# Designing a minibinder for a DUF2190 domain-containing protein

Target, a DUF2190 domain-containing protein: MSQKIVVLALTVTASGAVAGHRFVGFDGAQVAASGGDAMGVAGHDAVDGQDLALDVMGTSVVETAGAVAVGDEVVSDASGMAITNPGVGGEIVLARALDSAAGAGEFIEVLLVR

Starting binder: SNSVVLNINLPKAWHEPEVSERIVKEMEEQLEEQVESKRAIRKFARTMRKIFKTAKTPKELVEGMIELLEKLGEELQ

Here is the predicted structure of the unmutated complex.
């Protein structure tokens, strides 16, 4: 289980359901577009309208949707999960990987970036 | 970067003056335990209050706070 060091957190109202450890956009919704922008990472599950704590600065723990190597640029997939930046252009880099993952469904520590 | 440890939790009601002032006071207390320069602490608090007063969206708030924390780190090197 990865650890995290949260420097800045913001509580928002969840817009729709959000799974913990997913990227969340500035509208309070789990990121739904591959390579999309995010405000932070959900610290816990939330239903629509629930208070949701987002990790905004520091390190956080994100669920992976594929293999990730330490040091990779991390972007969101269409489900708010971490993927290595495919480098095809237009992706917003959200973090740098501090752990590796062999595939989907792992939880890795990432350093949140802007 | 490891000489000062802050944890800032921003509630939904961050724009309310009594809430934002409570946060600023908490940050001052954390900094007074770790930072010798009273001037640096007062500058941090003044800037934080300005961010709370001028931010209109969560994005502006977050961006302001990140910049504030990065500038503090630079001053404390």
């Amino acid at each position: 289980m990865s650890q995290k060091i949260v420097v800045l957190a913001l509580t928002v109202t969840a817009s729709g359901a959000v799974a913990g450890h997913r990227f969340v956009g500035f509208d309070g919704a789990q990121v739904a577009a591959s390579g999309g922008d995010a405000m932070g990472v959900a610290g816990h599950d939330a239903v629509d309208g629930q208070d949701l704590a987002l990790d905004v600065m520091g390190t956080s723990v994100v669920e992976t949707a594929g293999a990730v190597a330490v040091g990779d640029e991390v972007v969101s997939d269409a489900s708010g999960m971490a993927i290595t930046n495919p480098g095809v252009g237009g992706e917003i880099v959200l973090a740098r990987a501090l752990d590796s993952a062999a595939g989907a469904g792992e939880f890795i520590e990432v350093l949140l970036v802007r | 970067s490891n000489s000062v440890v802050l944890n800032i939790n921003l509630p939904k009601a961050w724009h309310e003056p009594e809430v934002s002032e409570r946060i600023v006071k908490e940050m001052e207390e954390q900094l007074e335990e770790q930072v010798e320069s009273k001037r640096a602490i007062r500058k941090f608090a003044r800037t934080m209050r300005k961010i709370f007063k001028t931010a209109k969206t969560p994005k502006e708030l977050v961006e302001g706070m990140i910049e504030l924390l990065e500038k503090l780190g630079e001053e404390l090197q």

Every structure and effect on binding described here is a computed prediction, plausible but never measured.

## The binder's loop at Leu10 and its third helix

Problem: Round 1 makes Leu10Phe, in the loop just after the binder's strand. What does an aromatic ring do here?

Solution: It is predicted to weaken binding. Leu10 rests against target Leu8 and Leu10, while its backbone hydrogen-bonds to target Ala9 and Thr11. With phenylalanine, the model cannot place the binder reliably, perhaps because the rigid ring fits poorly beside the paired backbones.

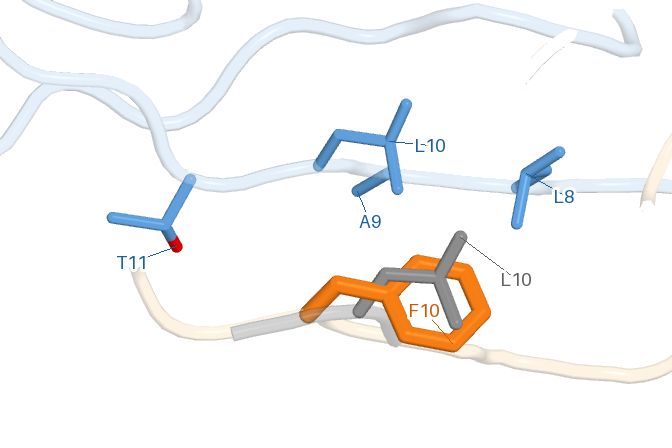
Leu10Phe, with the old side chain in gray, the new one in orange, and target Leu8, Ala9, Leu10 and Thr11 in blue. The close-ups each come from a single predicted structure, whose polar contacts are dashed; some don't hold up in repeat predictions, and the text doesn't count them.

Problem: Round 2 puts the same ring on the binder's third helix. How does Ile66Phe fare?

Solution: Predicted binding is about the same, so the starting sequence remains the working design. Both side chains touch target Met57 and Arg114, suggesting room for a larger group. Binder Leu61 gains contact with target Leu10, and binder Val62 with target Phe26, to no evident benefit.

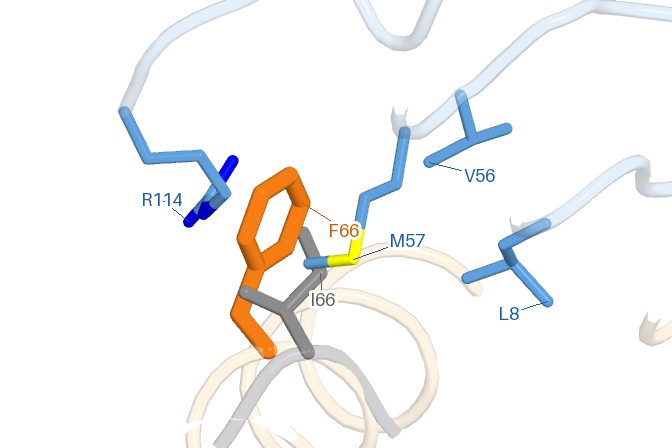
Ile66Phe beside target Leu8, Val56, Met57 and Arg114.

Problem: Round 3 changes both loop and helix. What follows from Leu10His+Lys59Ile?

Solution: The variant is less likely to bind, by the model. Binder Leu10 had touched target Leu8 and Leu10, and binder Lys59 had touched target Phe26, but now no dependable complex emerges. Neither mutation is isolated, although the echo of round 1 suggests that rings suit position 10 poorly.

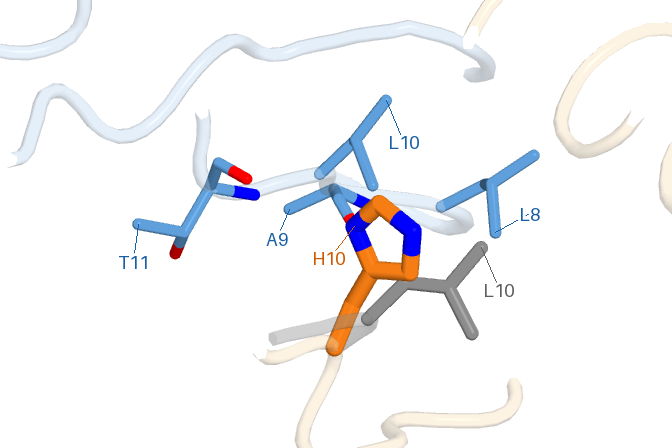
Leu10His, laid onto the earlier design's pose, near target Leu8, Ala9, Leu10 and Thr11.

Problem: Round 4 tries Ala40Leu+Ile66Thr, on the second and third helices. What is the effect?

Solution: The predicted effect is positive, and this becomes the working design. Position 40 has no lasting contact with the target in either form. Thr66, branched like isoleucine but smaller and more polar, still meets target Met57 and Arg114. Binder Ser3 now reaches target Gln3, and binder Leu6 touches target Val6 and pairs with the backbone of target Val7, while binder Met65 leaves target Leu8. The fuller strand contact may explain the gain, but neither mutation can claim it alone.

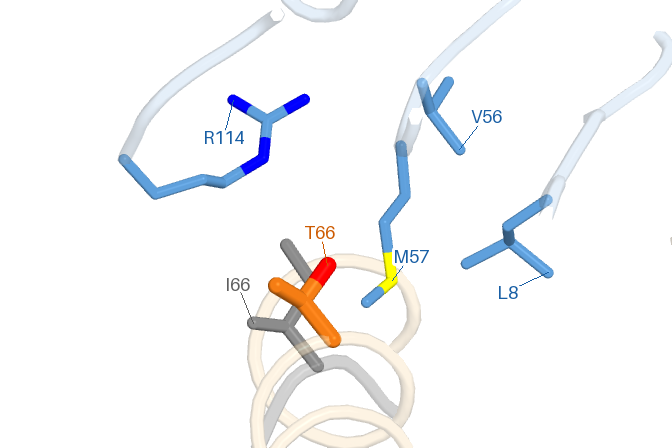
Ile66Thr with target Leu8, Val56, Met57 and Arg114.

Problem: Round 5 lengthens two side chains on the third helix. How does Val62Leu+Thr66Gln compare?

Solution: It underperforms in silico and is dropped. Val62 had touched target Met39, Val56 and Arg114, whereas Leu62 keeps only Val56. Gln66 retains target Met57 and Arg114, but binder Ser3, Leu6 and Leu69 lose their respective contacts with target Gln3, Val6 and Leu8. One or both longer side chains may keep the helix from settling closely.

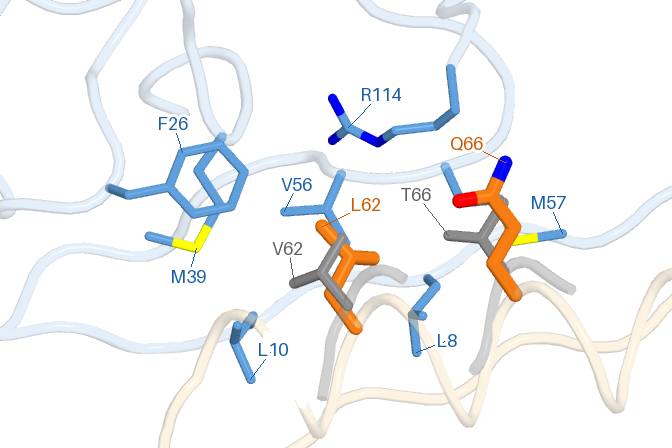
Val62Leu+Thr66Gln among target residues including Met39, Val56, Met57 and Arg114.

## The binder's strand and the helix face around position 59

Problem: Round 6 makes Val5Glu+Lys59Arg, in the strand and third helix. What happens?

Solution: The variant is predicted to bind far better and becomes the working design. Position 5 merely grazes the target, at Ile5 before and Val7 after. Arg59, like lysine, lies against target Phe26 and forms a salt bridge, a pairing of opposite charges, with target Asp37.

The larger change is that the binder shifts along the target's strand. The backbone of binder Leu6 gains a hydrogen bond to target Ala9, while binder Ile8 trades its bond to target Val7 for one to Thr11 and settles against target Leu10. Binder Ser3 and Leu6 release target Gln3 and Val6. This new register, or alignment of the strands, plausibly drives the gain, though the two mutations' shares are unknown.

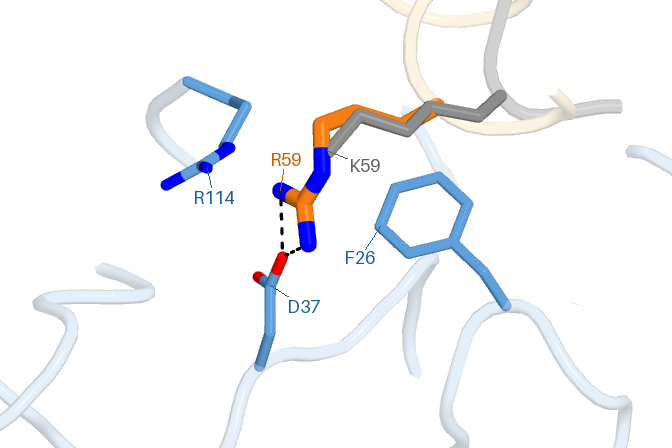
Lys59Arg beside target Phe26, Asp37 and Arg114.

Problem: Round 7 restores the lysine and alters the start of the strand. What does Ser3Leu+Arg59Lys do?

Solution: It is predicted to weaken binding greatly. Position 3 makes no stable contact either way. Lys59 keeps target Phe26 but lacks the bridge to target Asp37. The strand also slips toward its old register: binder Leu6 loses its backbone bonds to target Val7 and Ala9, and binder Ile8 leaves target Leu10 for Val7 and Leu8.

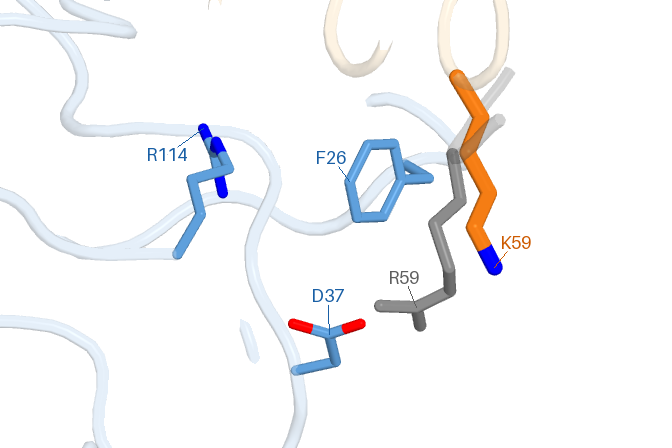
Arg59Lys near target Phe26, Asp37 and Arg114.

Problem: Round 8 gives lysine a different companion, on the same helix. How does Arg59Lys+Glu63Trp fare?

Solution: The predicted effect is neutral, and the working design stays. Here Lys59 keeps both target Phe26 and the bridge to target Asp37, so the charge pair may matter more than which residue supplies it. Trp63 leans on target Arg114, which glutamate only brushed, with no net gain.

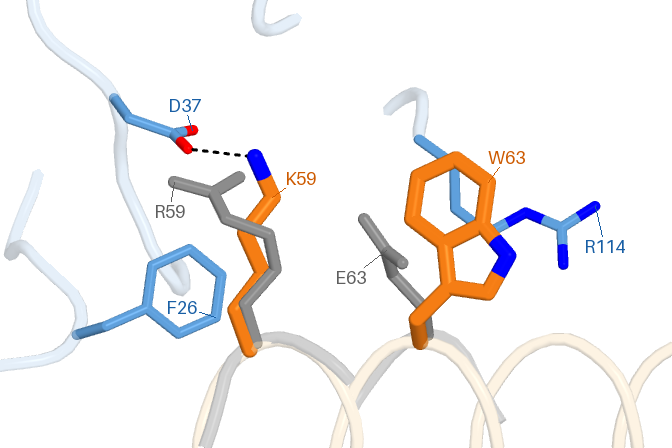
Arg59Lys+Glu63Trp with target Phe26, Asp37 and Arg114.

## The binder's N-terminus and third helix

Problem: Round 9 changes the N-terminal loop and returns isoleucine to the helix. What comes of Asn2Asp+Thr66Ile?

Solution: The pair performs about equally in silico and is not kept. Asp2 forms a backbone hydrogen bond with target Ile5, where asparagine had no regular partner. Ile66 adds target Val56 and Arg114 to threonine's contact with target Met57. As in round 2, extra contact around position 66 brings no evident advantage.

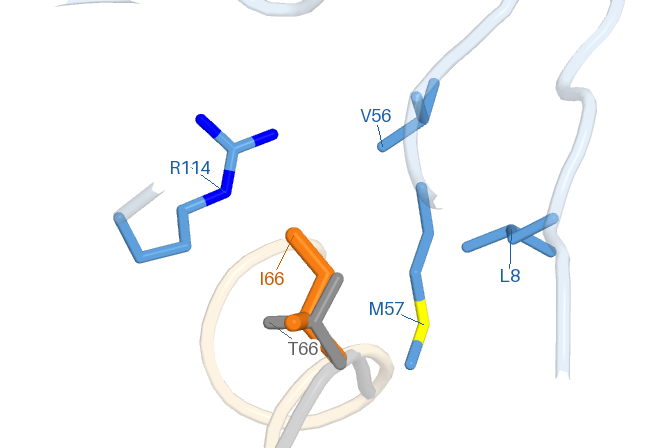
Thr66Ile beside target Leu8, Val56, Met57 and Arg114.

Problem: Round 10 makes Ser3Leu alone. What does this strand mutation do by itself?

Solution: The design is predicted to bind worse. Neither side chain holds on to the target, yet the strand slips as in round 7, with binder Leu6 unpairing from target Val7 and Ala9. Ser3Leu is thus enough to cause the modelled shift, though local contacts do not explain how. The larger loss in round 7 suggests that lysine adds a cost in this setting.

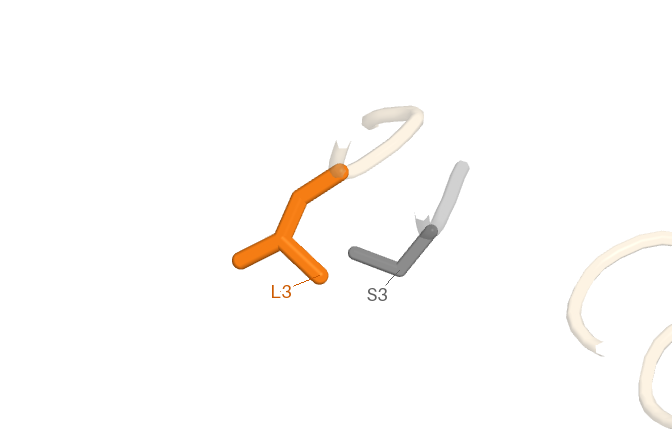
Ser3Leu, with the old binder laid onto the new pose and no target residue close enough to draw.

Problem: Round 11 shrinks one strand residue and enlarges the next. How does Ser3Gly+Val4Trp compare?

Solution: The predicted effect is negative. Position 3 stays unengaged, and Trp4 loses valine's light touch on target Val6 and Val7. Binder Asn7 gains a hydrogen bond to the backbone of target Val6, but binder Leu6 unpairs and Ile8 slides back. Flexible glycine and the loss of a strand-favoring valine could each loosen this segment.

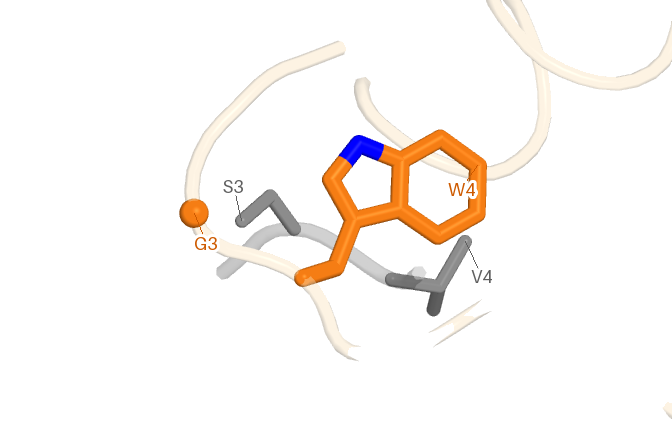
Ser3Gly+Val4Trp, with the old binder laid onto the new pose and no target residue within drawing range.

Problem: Round 12 puts aromatic rings in both strand and helix. What is the result of Val4Phe+Arg59Trp?

Solution: By the model, this variant is far less likely to bind. Phe4 loses valine's faint contacts, and the strand slips as in round 11. Trp59 still meets target Phe26 but has no charge to offer target Asp37. Both losses may contribute.

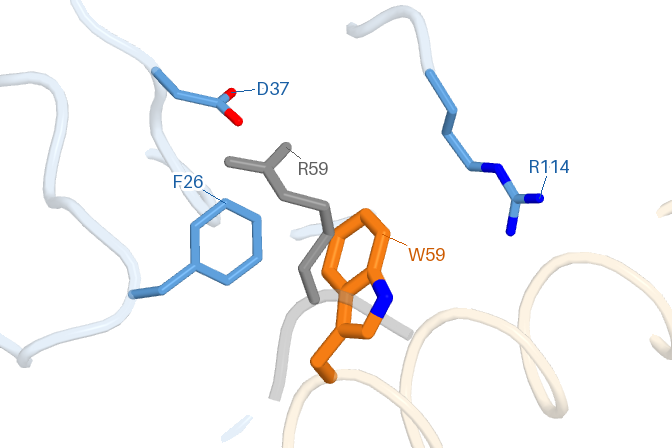
Arg59Trp near target Phe26, Asp37 and Arg114.

Problem: Round 13 pairs a loop mutation with an aliphatic residue on the helix. What does Asn2Ser+Arg59Ile do?

Solution: It underperforms by a wide margin in silico. Position 2 has no consistent partner before or after. Ile59 preserves contact with target Phe26 but cannot bridge to target Asp37, and binder Leu6 and Ile8 lose their backbone bonds to target Ala9 and Thr11. Hydrophobic contact alone seems insufficient at position 59, although Asn2Ser may share the blame.

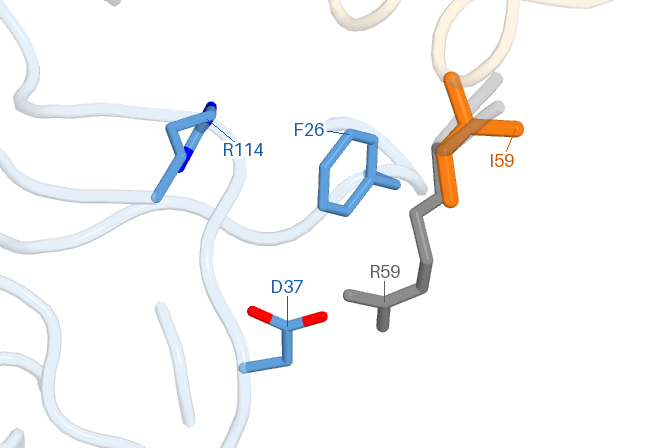
Arg59Ile with target Phe26, Asp37 and Arg114.

Problem: Round 14 alters the binder's first residue and a site farther along the third helix. How does Ser1Ala+Glu70Ser fare?

Solution: It is predicted to bind far worse. Position 1 remains unengaged, while the short Ser70 scarcely reaches target Met57, against which glutamate had rested. The strand slips again, breaking the bonds from binder Leu6 to target Val7 and Ala9. Glutamate's length may help brace the complex, but its role is not isolated.

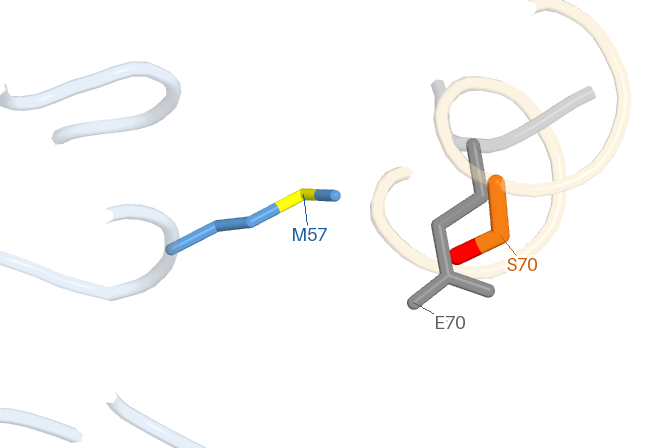
Glu70Ser beside target Met57.

## The far end of the binder's strand and the helix flank

Problem: Round 15 makes Asn9Pro, where the binder's strand meets the following loop. What does proline do here?

Solution: It is predicted to strengthen binding and joins the working design. Both residues only skim target Thr11, and the gains lie elsewhere: binder Ser1 hydrogen-bonds to target Lys4, the backbone of binder Asn2 pairs with target Ile5, and binder Ser3 rests on that same isoleucine. Meanwhile, binder Pro58 leaves target Phe26, and binder Met65 leaves target Leu8 and Leu10. Proline often disrupts strands, but at this end its rigidity may steady the alignment.

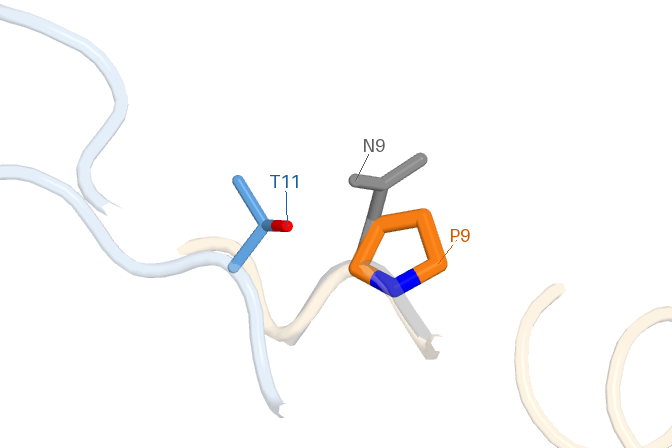
Asn9Pro beside target Thr11.

Problem: Round 16 trims a strand residue and revisits lysine. What is the effect of Ile8Val+Arg59Lys?

Solution: Predicted binding is essentially unchanged, and neither mutation is kept. Val8 preserves the backbone bonds to target Ala9 and Thr11 and the contact with target Leu10. Lys59 retains target Phe26 and the bridge to target Asp37. Binder Ser3 loses target Ile5, but these conservative swaps appear to spare the central interactions.

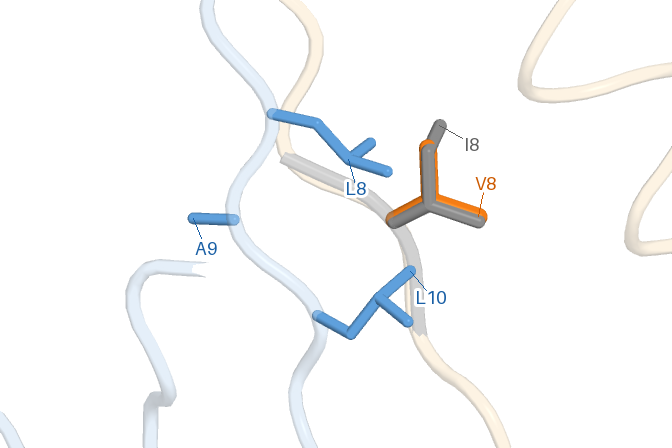
Ile8Val near target Leu8, Ala9 and Leu10.

Problem: Round 17 removes two negative charges from the third helix. How does Glu63Gln+Glu74Tyr compare?

Solution: It is about as likely to bind, by the model, so the working design stands. Gln63 gains contact with target Arg114, while Tyr74 gives up glutamate's contact with target Gln3. Binder Leu10 and Met65 return to target Leu10, but the binder's N-terminus releases target Lys4 and Ile5. Gains and losses may cancel.

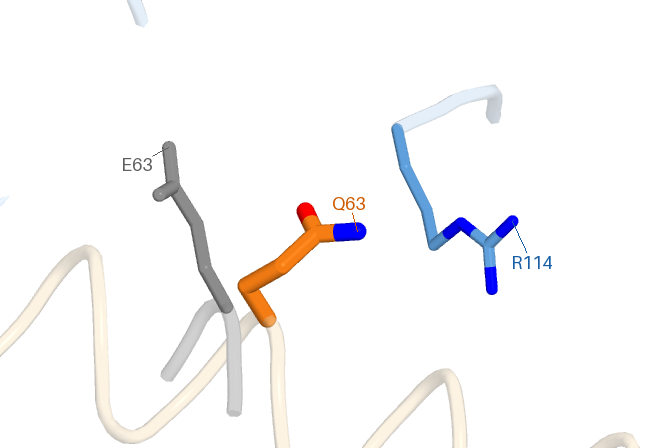
Glu63Gln beside target Arg114.

## The whole interface

The best design comes from round 15. It carries Val5Glu+Asn9Pro+Ala40Leu+Lys59Arg+Ile66Thr and is predicted to bind far better than the starting binder.

Final binder: SNSVELNIPLPKAWHEPEVSERIVKEMEEQLEEQVESKRLIRKFARTMRKIFKTAKTPRELVEGMTELLEKLGEELQ

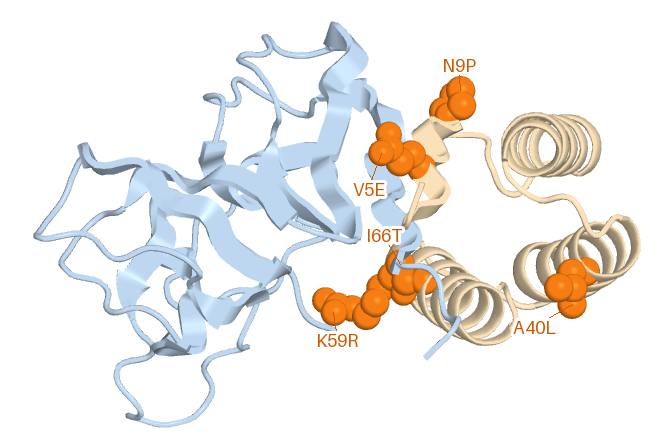
The final complex, with the target in pale blue, the binder in pale orange, and side chains that differ from the start as orange spheres.

The predictions favor a binder that pairs with the target's strand in a particular register. The backbone of binder Val4 bonds to target Ile5 and Val7, that of binder Leu6 to target Val7 and Ala9, and that of binder Ile8 to target Ala9 and Thr11. Aliphatic side chains suit these positions, with isoleucine or valine acceptable at 8. Serine at 3 and proline at 9 appear to support the arrangement. Glu5 and Leu40 arrive only alongside other mutations, so their own value is uncertain.

On the third helix, the predictions favor a long, positively charged residue at 59 that lies against target Phe26 and pairs with target Asp37. Arginine does this, and lysine can when the register holds. Compact, hydrophobic Val62 covers target Leu10, Phe26 and Met39, while binder Leu69 covers target Val6, Leu8 and Met57. Position 66 appears tolerant of threonine, isoleucine or phenylalanine.

The predictions disfavor phenylalanine at binder position 10 and leucine at 3. With less certainty, since the evidence comes from paired mutations, they also argue against histidine at 10, glycine at 3, aromatic rings at 4, uncharged residues at 59, lengthening 62 and 66 together, and shortening Glu70. Even a residue that hardly meets the target can matter if changing it moves the strand out of register.